# Side-chain problems on a YopX domain minibinder

The starting design is a 65-residue minibinder that pairs its fourth strand with a strand of its target, a YopX protein domain-containing protein from Paenibacillus. Every structure and outcome here is computed, not measured.

Target: MSRIPKYRAWYKPLGVMIEPENLVMINFDTKVLGVYLEMDGKGYHELRMSDFELMQYTGRCDLHGREIFEGDITKQTYHAEGRDENHELVSFDGWHIGPVMLTPGAGIVMKHPIRYSLETDETEPTKMYKKVSGKRAEVIDNIYENPALLGGEAAKA

Starting binder: ELTIIIKGYDVNGNIIILKVIFKPDIITIRLTREGDDDDDEEVFLENLEDAIEVIKEYLRFFVRR

Backbone model:
Amino acid sequence: MSRIPKYRAWYKPLGVMIEPENLVMINFDTKVLGVYLEMDGKGYHELRMSDFELMQYTGRCDLHGREIFEGDITKQTYHAEGRDENHELVSFDGWHIGPVMLTPGAGIVMKHPIRYSLETDETEPTKMYKKVSGKRAEVIDNIYENPALLGGEAAKA
Amino acid sequence: ELTIIIKGYDVNGNIIILKVIFKPDIITIRLTREGDDDDDEEVFLENLEDAIEVIKEYLRFFVRR
Repeated sequence: MSRIPKYRAWYKPLGVMIEPENLVMINFDTKVLGVYLEMDGKGYHELRMSDFELMQYTGRCDLHGREIFEGDITKQTYHAEGRDENHELVSFDGWHIGPVMLTPGAGIVMKHPIRYSLETDETEPTKMYKKVSGKRAEVIDNIYENPALLGGEAAKA
Repeated sequence: ELTIIIKGYDVNGNIIILKVIFKPDIITIRLTREGDDDDDEEVFLENLEDAIEVIKEYLRFFVRR
């Protein structure tokens, strides 16, 4: 066992994120989550699992040390240089923005990220699964709190 | 499985290696730089047409001396 399992949960009825410190019980047999949440005059609830979207901690941190969970949206920069026929420096800069998923064989990837090019000021969808880099990736949001971020136009920001 | 390895140099003279691994259901493309194994570029694609476009893109980082 190389890491302690950790989960985050999106509570669909209220549209709120339950952070790991407030998700205190997961019963996969009874399909119930125990959560700290101020609701209906109480601070603790045992709620049905089907009302949540569970997100597992990936075991990796982003470039700022923030823990990366399934469903996070990461922005991962790229930079490359070359020289043209005239020996002038040519650079390629931009980023990929996409949702994080765990895969059994490939580890932690962004699924079908949107690529932005600084040179062209254009976004394009991709069909790749791109490995998340702890040195260049930054968690910027997640698919539940900001799904529109995957819509291309927002990827320019 | 088929593996293609292309070794060359970037603009700063550092060795870069493009490795393409063909498996039945997935194509893995990995770009590594000499001495920087922790920051490899690695992508996975489900078809050859998409993989060729990525390979073309990565080959632009290789320079002739």

Binder Glu42 and Phe44 form backbone hydrogen bonds with target Lys131 and Tyr129, respectively. Binder Asp39 and Glu41 form salt bridges with target Arg136, the binder's helix rests against target Phe92, and its Val11 meets target Glu81 and Gly82. All substitutions are in the binder.

## Round 1

Problem: Is the Val11Leu/Phe44Asp variant a stronger or weaker binder than the starting design?

Solution: Far weaker, by prediction, so the start remains the current lead. The variant cannot be placed reliably. Phe44 originally nestles against target Ala106, Val109 and Tyr129, a hydrophobic patch that probably disfavors aspartate's charge, though Leu11 may share the blame.

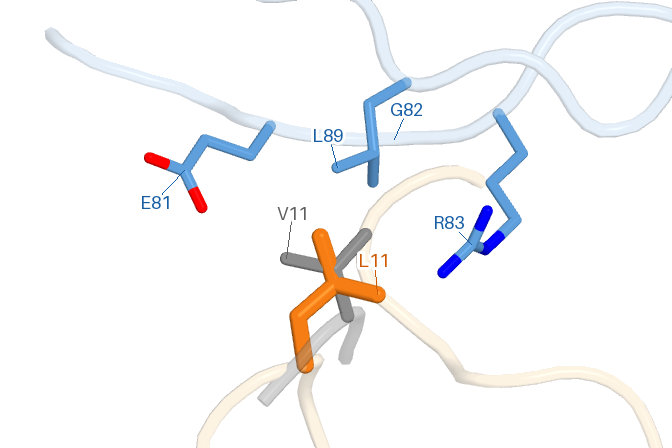
Val11Leu, old side chain gray and new orange, with target Glu81, Gly82, Arg83 and Leu89 in blue. Only one of the repeated predictions is pictured each time, with dashes for its possible hydrogen bonds; the text counts only contacts that most of the models share.

## Round 2

Problem: How does Arg33Ala fare compared with the current lead?

Solution: It is predicted to fare worse and is dropped. Arg33, on strand 3, only grazes target His79, and alanine makes no lasting contact. So faint a contact hardly explains the loss.

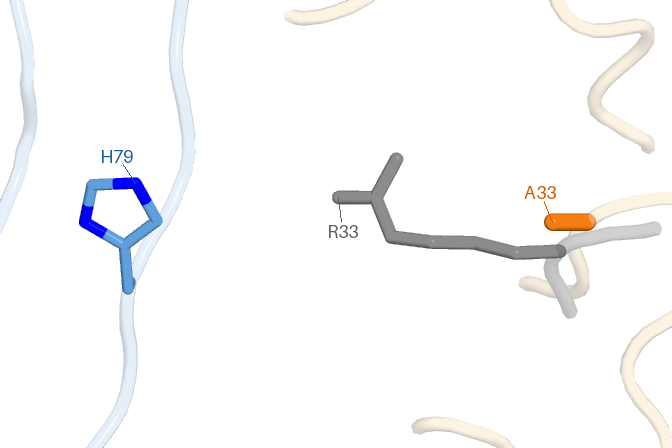
Arg33Ala with target His79.

## Round 3

Problem: Before Asp38Trp and Val54Asp go on the order sheet, do they hurt binding?

Solution: Yes, predicted binding suffers greatly, and neither is kept. Loop Asp38 originally brushes target Lys135, and helix Val54 brushes target Met128; the variant has no dependable placement. A charge replacing valine may destabilize the binder's fold, or tryptophan may crowd the loop.

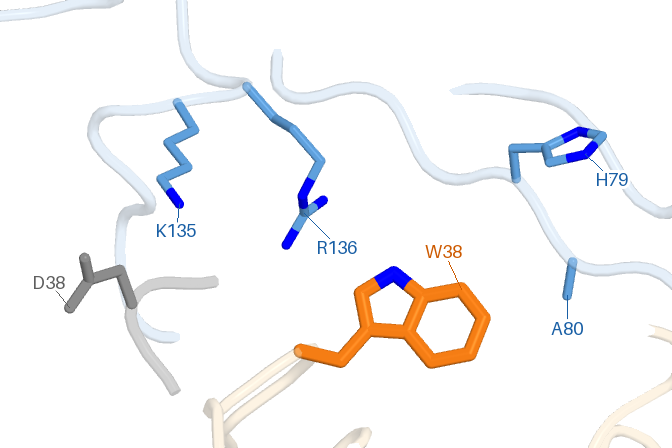
Asp38Trp laid onto the earlier pose, with target His79, Ala80, Lys135 and Arg136.

## Round 4

Problem: Would Glu41Phe with Glu46Phe hurt how this binder sticks?

Solution: Yes, the pair is predicted to hurt badly, so the current lead stands. Glu41 originally forms salt bridges with target Lys130 and Arg136, while loop Glu46 lies against target Tyr129. No trustworthy pose emerges, perhaps because phenylalanine cannot complement those positive charges.

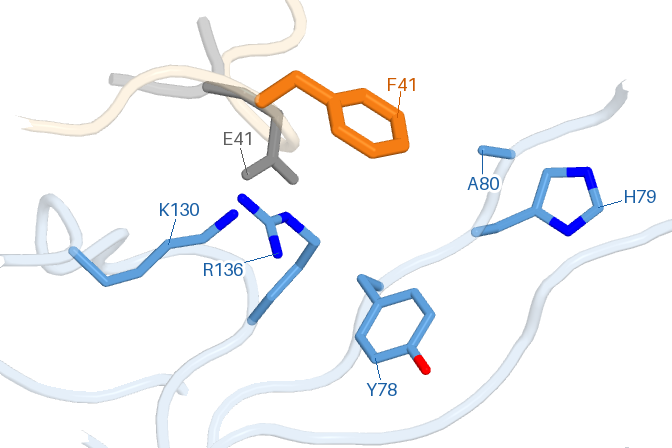
Glu41Phe with target Tyr78, His79, Ala80, Lys130 and Arg136.

## Round 5

Problem: Does Phe61Met make a stronger or weaker binder?

Solution: Stronger, by prediction, and it becomes the current lead. This helix position keeps target Ala80 but releases target Phe92. Elsewhere, binder Arg33 gains a hydrogen bond to the target's His79 backbone, while Asp39 and Asp50 lose some packing. Flexible methionine may let the binder settle differently.

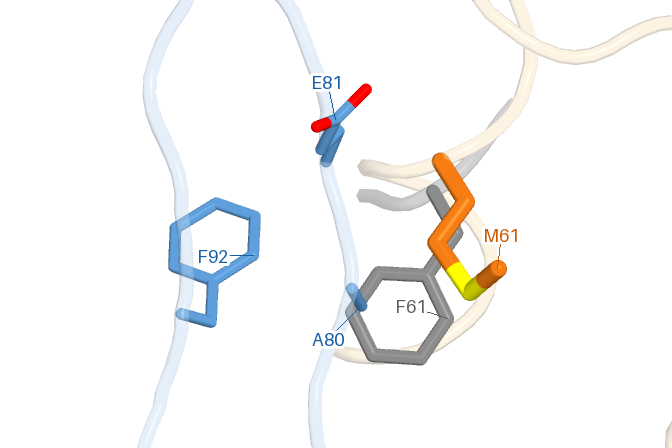
Phe61Met with target Ala80, Glu81 and Phe92.

## Round 6

Problem: How does Asn12Lys with Glu57Phe fare against the target?

Solution: About as well as the current lead in the model; neither is kept. Loop position 12 swaps a hydrogen bond for a salt bridge with target Glu81. Helix position 57 gives up its salt bridge to target Arg115, escapes the like charge of target Glu124 and meets target Phe92. These trades may cancel.

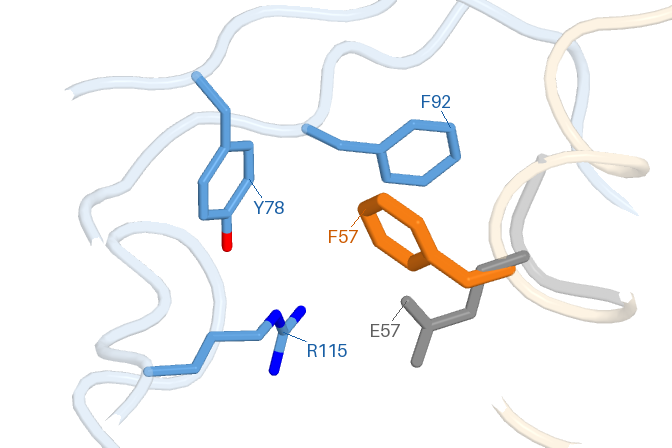
Glu57Phe with target Tyr78, Phe92 and Arg115.

## Round 7

Problem: Before ordering Glu41Tyr with Phe44Ile, should we expect binding to suffer?

Solution: Yes, the predicted loss is large, and both are dropped. Tyr41 trades a salt bridge with target Lys130 for a hydrogen bond to the target's His79 backbone. Ile44 retains the strand pairing but loses the hydrophobic packing, and the acidic loop's contacts shift. Either substitution could be responsible.

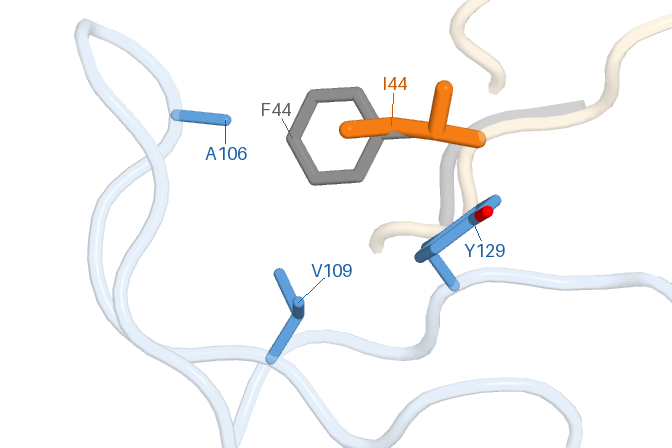
Phe44Ile with target Ala106, Val109 and Tyr129.

## Round 8

Problem: Would Arg33Ile with Glu46Ser loosen the binder's hold?

Solution: Yes, severely, according to the model, so neither stays. Ile33 cannot make arginine's hydrogen bond to the target's His79 backbone, and Ser46 loses a light touch on target Tyr129. A new salt bridge from binder Asp36 to target Lys135 apparently fails to compensate.

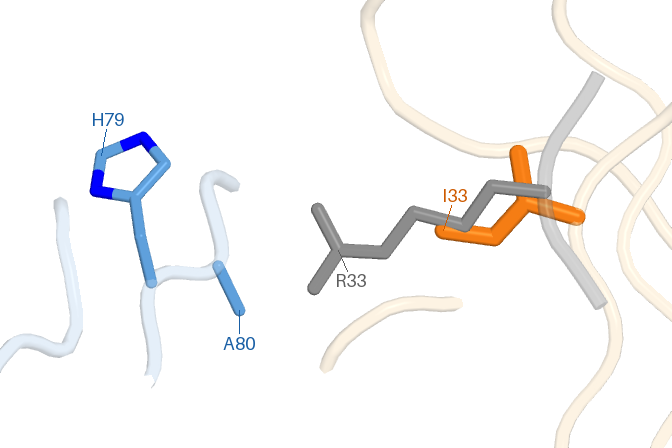
Arg33Ile with target His79 and Ala80.

## Round 9

Problem: Is Val11Asp/Phe44Trp stronger or weaker than the current lead?

Solution: Much weaker in prediction, and it is discarded. Asp11 exchanges packing against target Glu81, Gly82 and Leu89 for a salt bridge with target Arg83, and binder Asn12 loses its hydrogen bond. Trp44 keeps the strand pairing but touches target Thr103 instead of Ala106. Lost loop packing or an oversized ring could explain this.

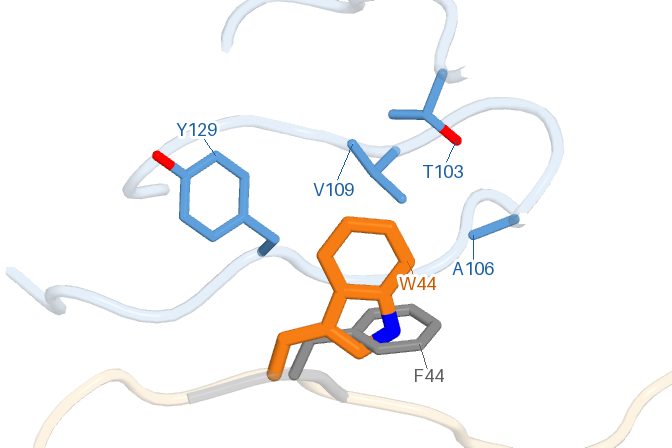
Phe44Trp with target Thr103, Ala106, Val109 and Tyr129.

## Round 10

Problem: How does Asn12Lys with Ile17Thr compare with the current lead?

Solution: It is predicted to fare about equally and is not adopted. Lys12 again pairs with target Glu81, and binder Asp36 gains a salt bridge to target Lys135. Position 17, on strand 2, has no lasting target contact either way. Extra salt bridges apparently guarantee no gain.

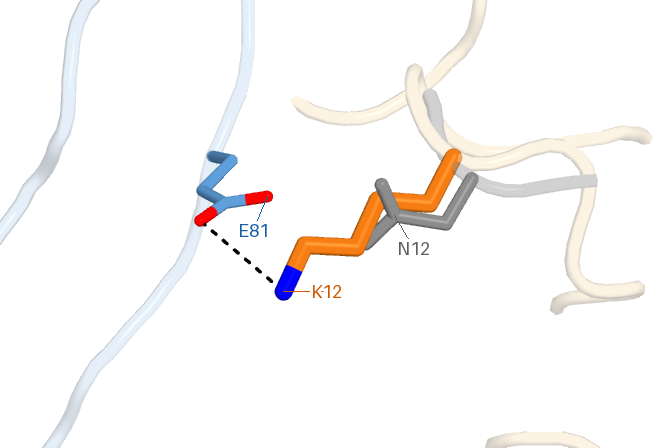
Asn12Lys with target Glu81.

## Round 11

Problem: Before Asp39Gln and Glu57Phe are ordered, do they hurt binding?

Solution: No, they are predicted to help, and both join the current lead. Loop position 39 leaves target Ser133, Lys135 and Arg136 to hydrogen-bond with the target's His79 backbone, while binder Asp38 and Asp40 gain backbone hydrogen bonds to target Arg136. Phe57 loses glutamate's salt bridge and only skims target Tyr78, Phe92 and Arg115. Since Glu57Phe appears in round 6's neutral pair, the loop rearrangement seems the likelier cause, though it is not isolated.

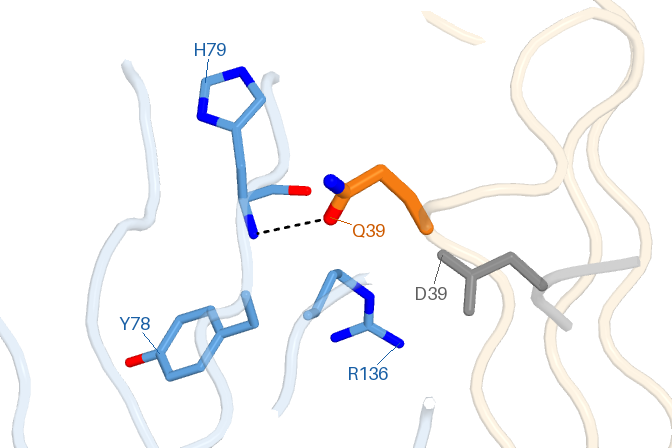
Asp39Gln, the old binder laid onto the new pose, with target Tyr78, His79 and Arg136.

## Round 12

Problem: Would Asp37Pro with Val63Thr hurt how the binder sticks?

Solution: No, the pair is expected to help, and both are carried forward. Neither loop position holds a target contact before or after, so contacts leave this unexplained. Proline might stiffen the loop that carries Gln39.

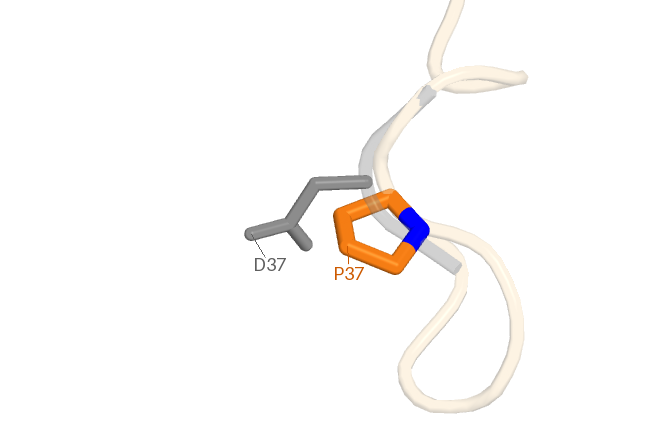
Asp37Pro, with no target residue near enough to draw.

## Round 13

Problem: Is Glu42Leu a stronger or weaker binder than the current lead?

Solution: Weaker, as modelled, so glutamate stays. Leucine preserves the backbone hydrogen bond and packing with target Lys131 but loses the salt bridge. This lone substitution suggests that the charge pair itself matters.

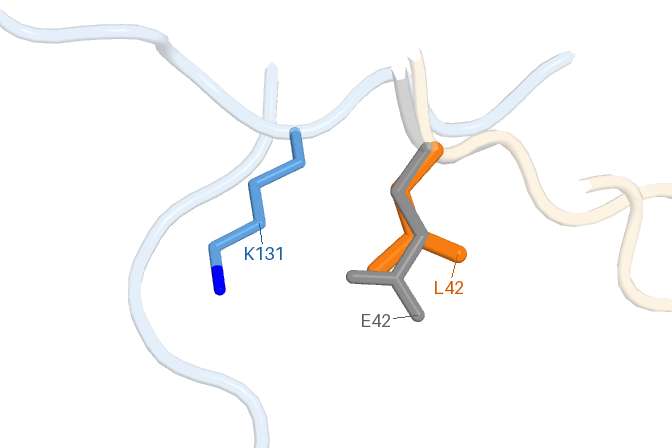
Glu42Leu with target Lys131.

## Round 14

Problem: How does Phe57Ile with Tyr58Gln fare?

Solution: Worse in prediction, and the current lead stands. Phe57 by now rests on target Tyr78, and Tyr58 grazes target Lys130; neither replacement maintains contact. The helix may benefit from the reach of one or both rings.

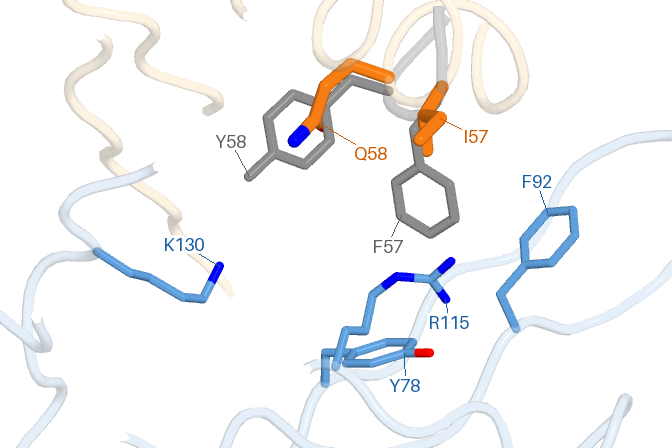
Phe57Ile and Tyr58Gln with target Tyr78, Phe92, Arg115 and Lys130.

## Round 15

Problem: Before Phe44Tyr and Met61Leu go on order, do they hurt binding?

Solution: No, they are predicted to be essentially neutral, and are not adopted. Tyr44 retains the strand pairing and packing with target Val109 and Tyr129, but loses target Ala106. Leu61 touches target Phe92 as well as Ala80, and binder Arg33 and Phe57 gain packing. Similar side chains seem tolerated here.

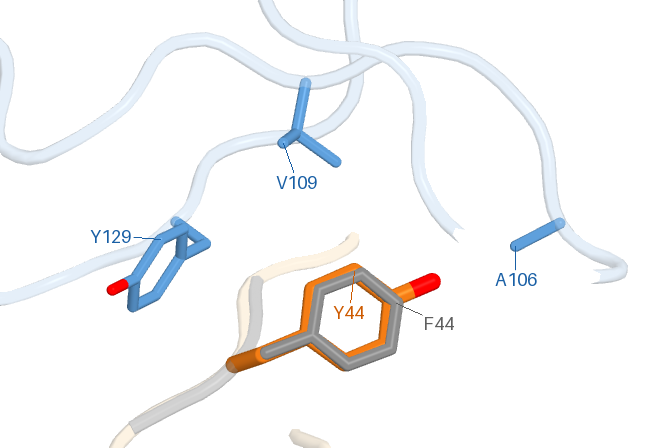
Phe44Tyr with target Ala106, Val109 and Tyr129.

## Round 16

Problem: Would Arg33Asn with Arg64Pro weaken the binder's grip?

Solution: No real effect is predicted, and neither is kept. Asn33 loses the hydrogen bond to target His79, while position 64 has no lasting contact either way. That bond thus seems dispensable here, possibly because binder Gln39 now reaches the same residue.

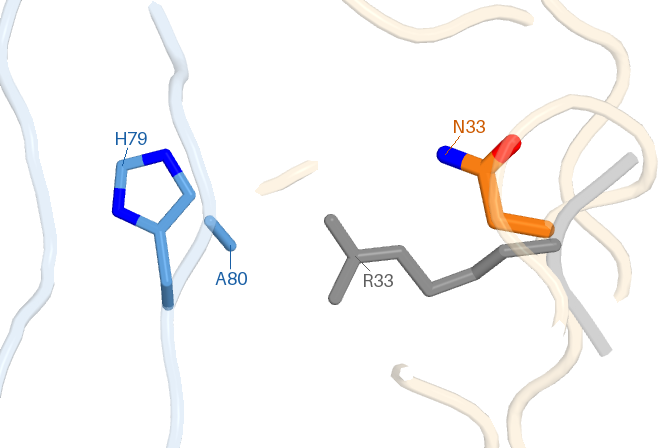
Arg33Asn with target His79 and Ala80.

## Round 17

Problem: Is Asp38Glu/Gln39Asp stronger or weaker than the current lead?

Solution: Weaker, by prediction, and both are dropped. Asp39 abandons target His79 for target Ser133, Lys135 and Arg136, and Glu38 forms a salt bridge with that lysine. Binder positions 38 and 40 lose their backbone hydrogen bonds to target Arg136, an arrangement that may be worth more than the added charge pairs.

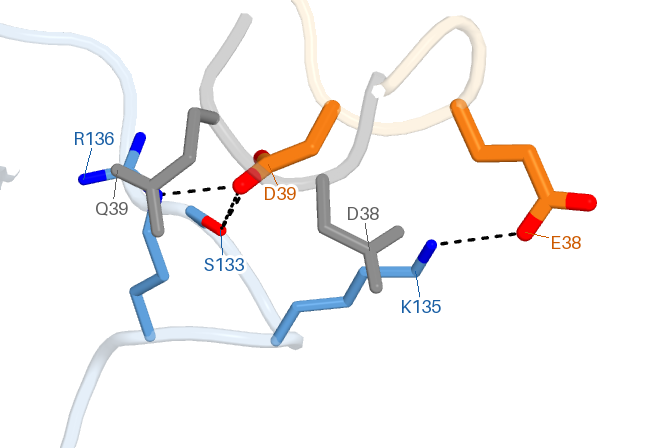
Gln39Asp and Asp38Glu, the old binder laid onto the new pose, with target Ser133, Lys135 and Arg136.

## What this target wants

The best design, predicted to be far better than the start, has a confidently modelled interface and carries Asp37Pro, Asp39Gln, Glu57Phe, Phe61Met and Val63Thr.

Final binder: ELTIIIKGYDVNGNIIILKVIFKPDIITIRLTREGDPDQDEEVFLENLEDAIEVIKFYLRMFTRR

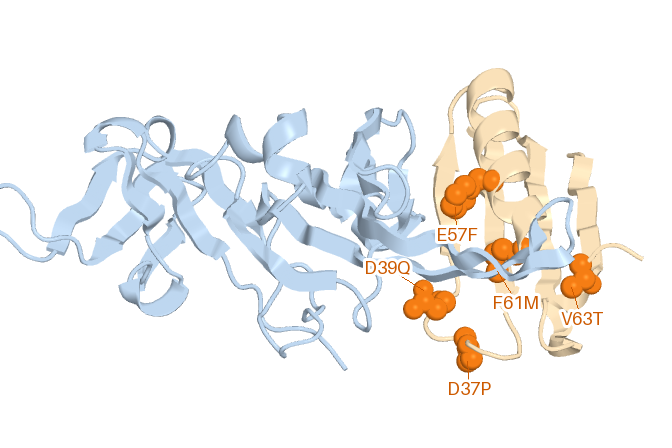
The final complex, target pale blue and binder pale orange, with side chains changed from the start as orange spheres.

The predictions favor a binder strand paired with target Tyr129 and Lys131, with glutamates at 41 and 42 facing the target's basic residues and phenylalanine or tyrosine at 44 covering its hydrophobic patch. Of these, only Glu42 is tested alone. In the preceding loop they favor Asp38 and a neutral, hydrogen-bonding Gln39; Pro37 helps in company with Thr63. Around this core, they favor a small hydrophobic residue at binder position 11, an aromatic at 57 alongside Gln39, and methionine or leucine at 61. Arginine is the safest choice at 33, although asparagine appears tolerated in the final design.

They disfavor removing Glu42's charge and shortening Arg33 to alanine. On the weaker evidence of paired substitutions, they also disfavor aromatics at 41, aspartate at 11 or 54, stripping the rings from 57 and 58, and aspartate, isoleucine or tryptophan at 44.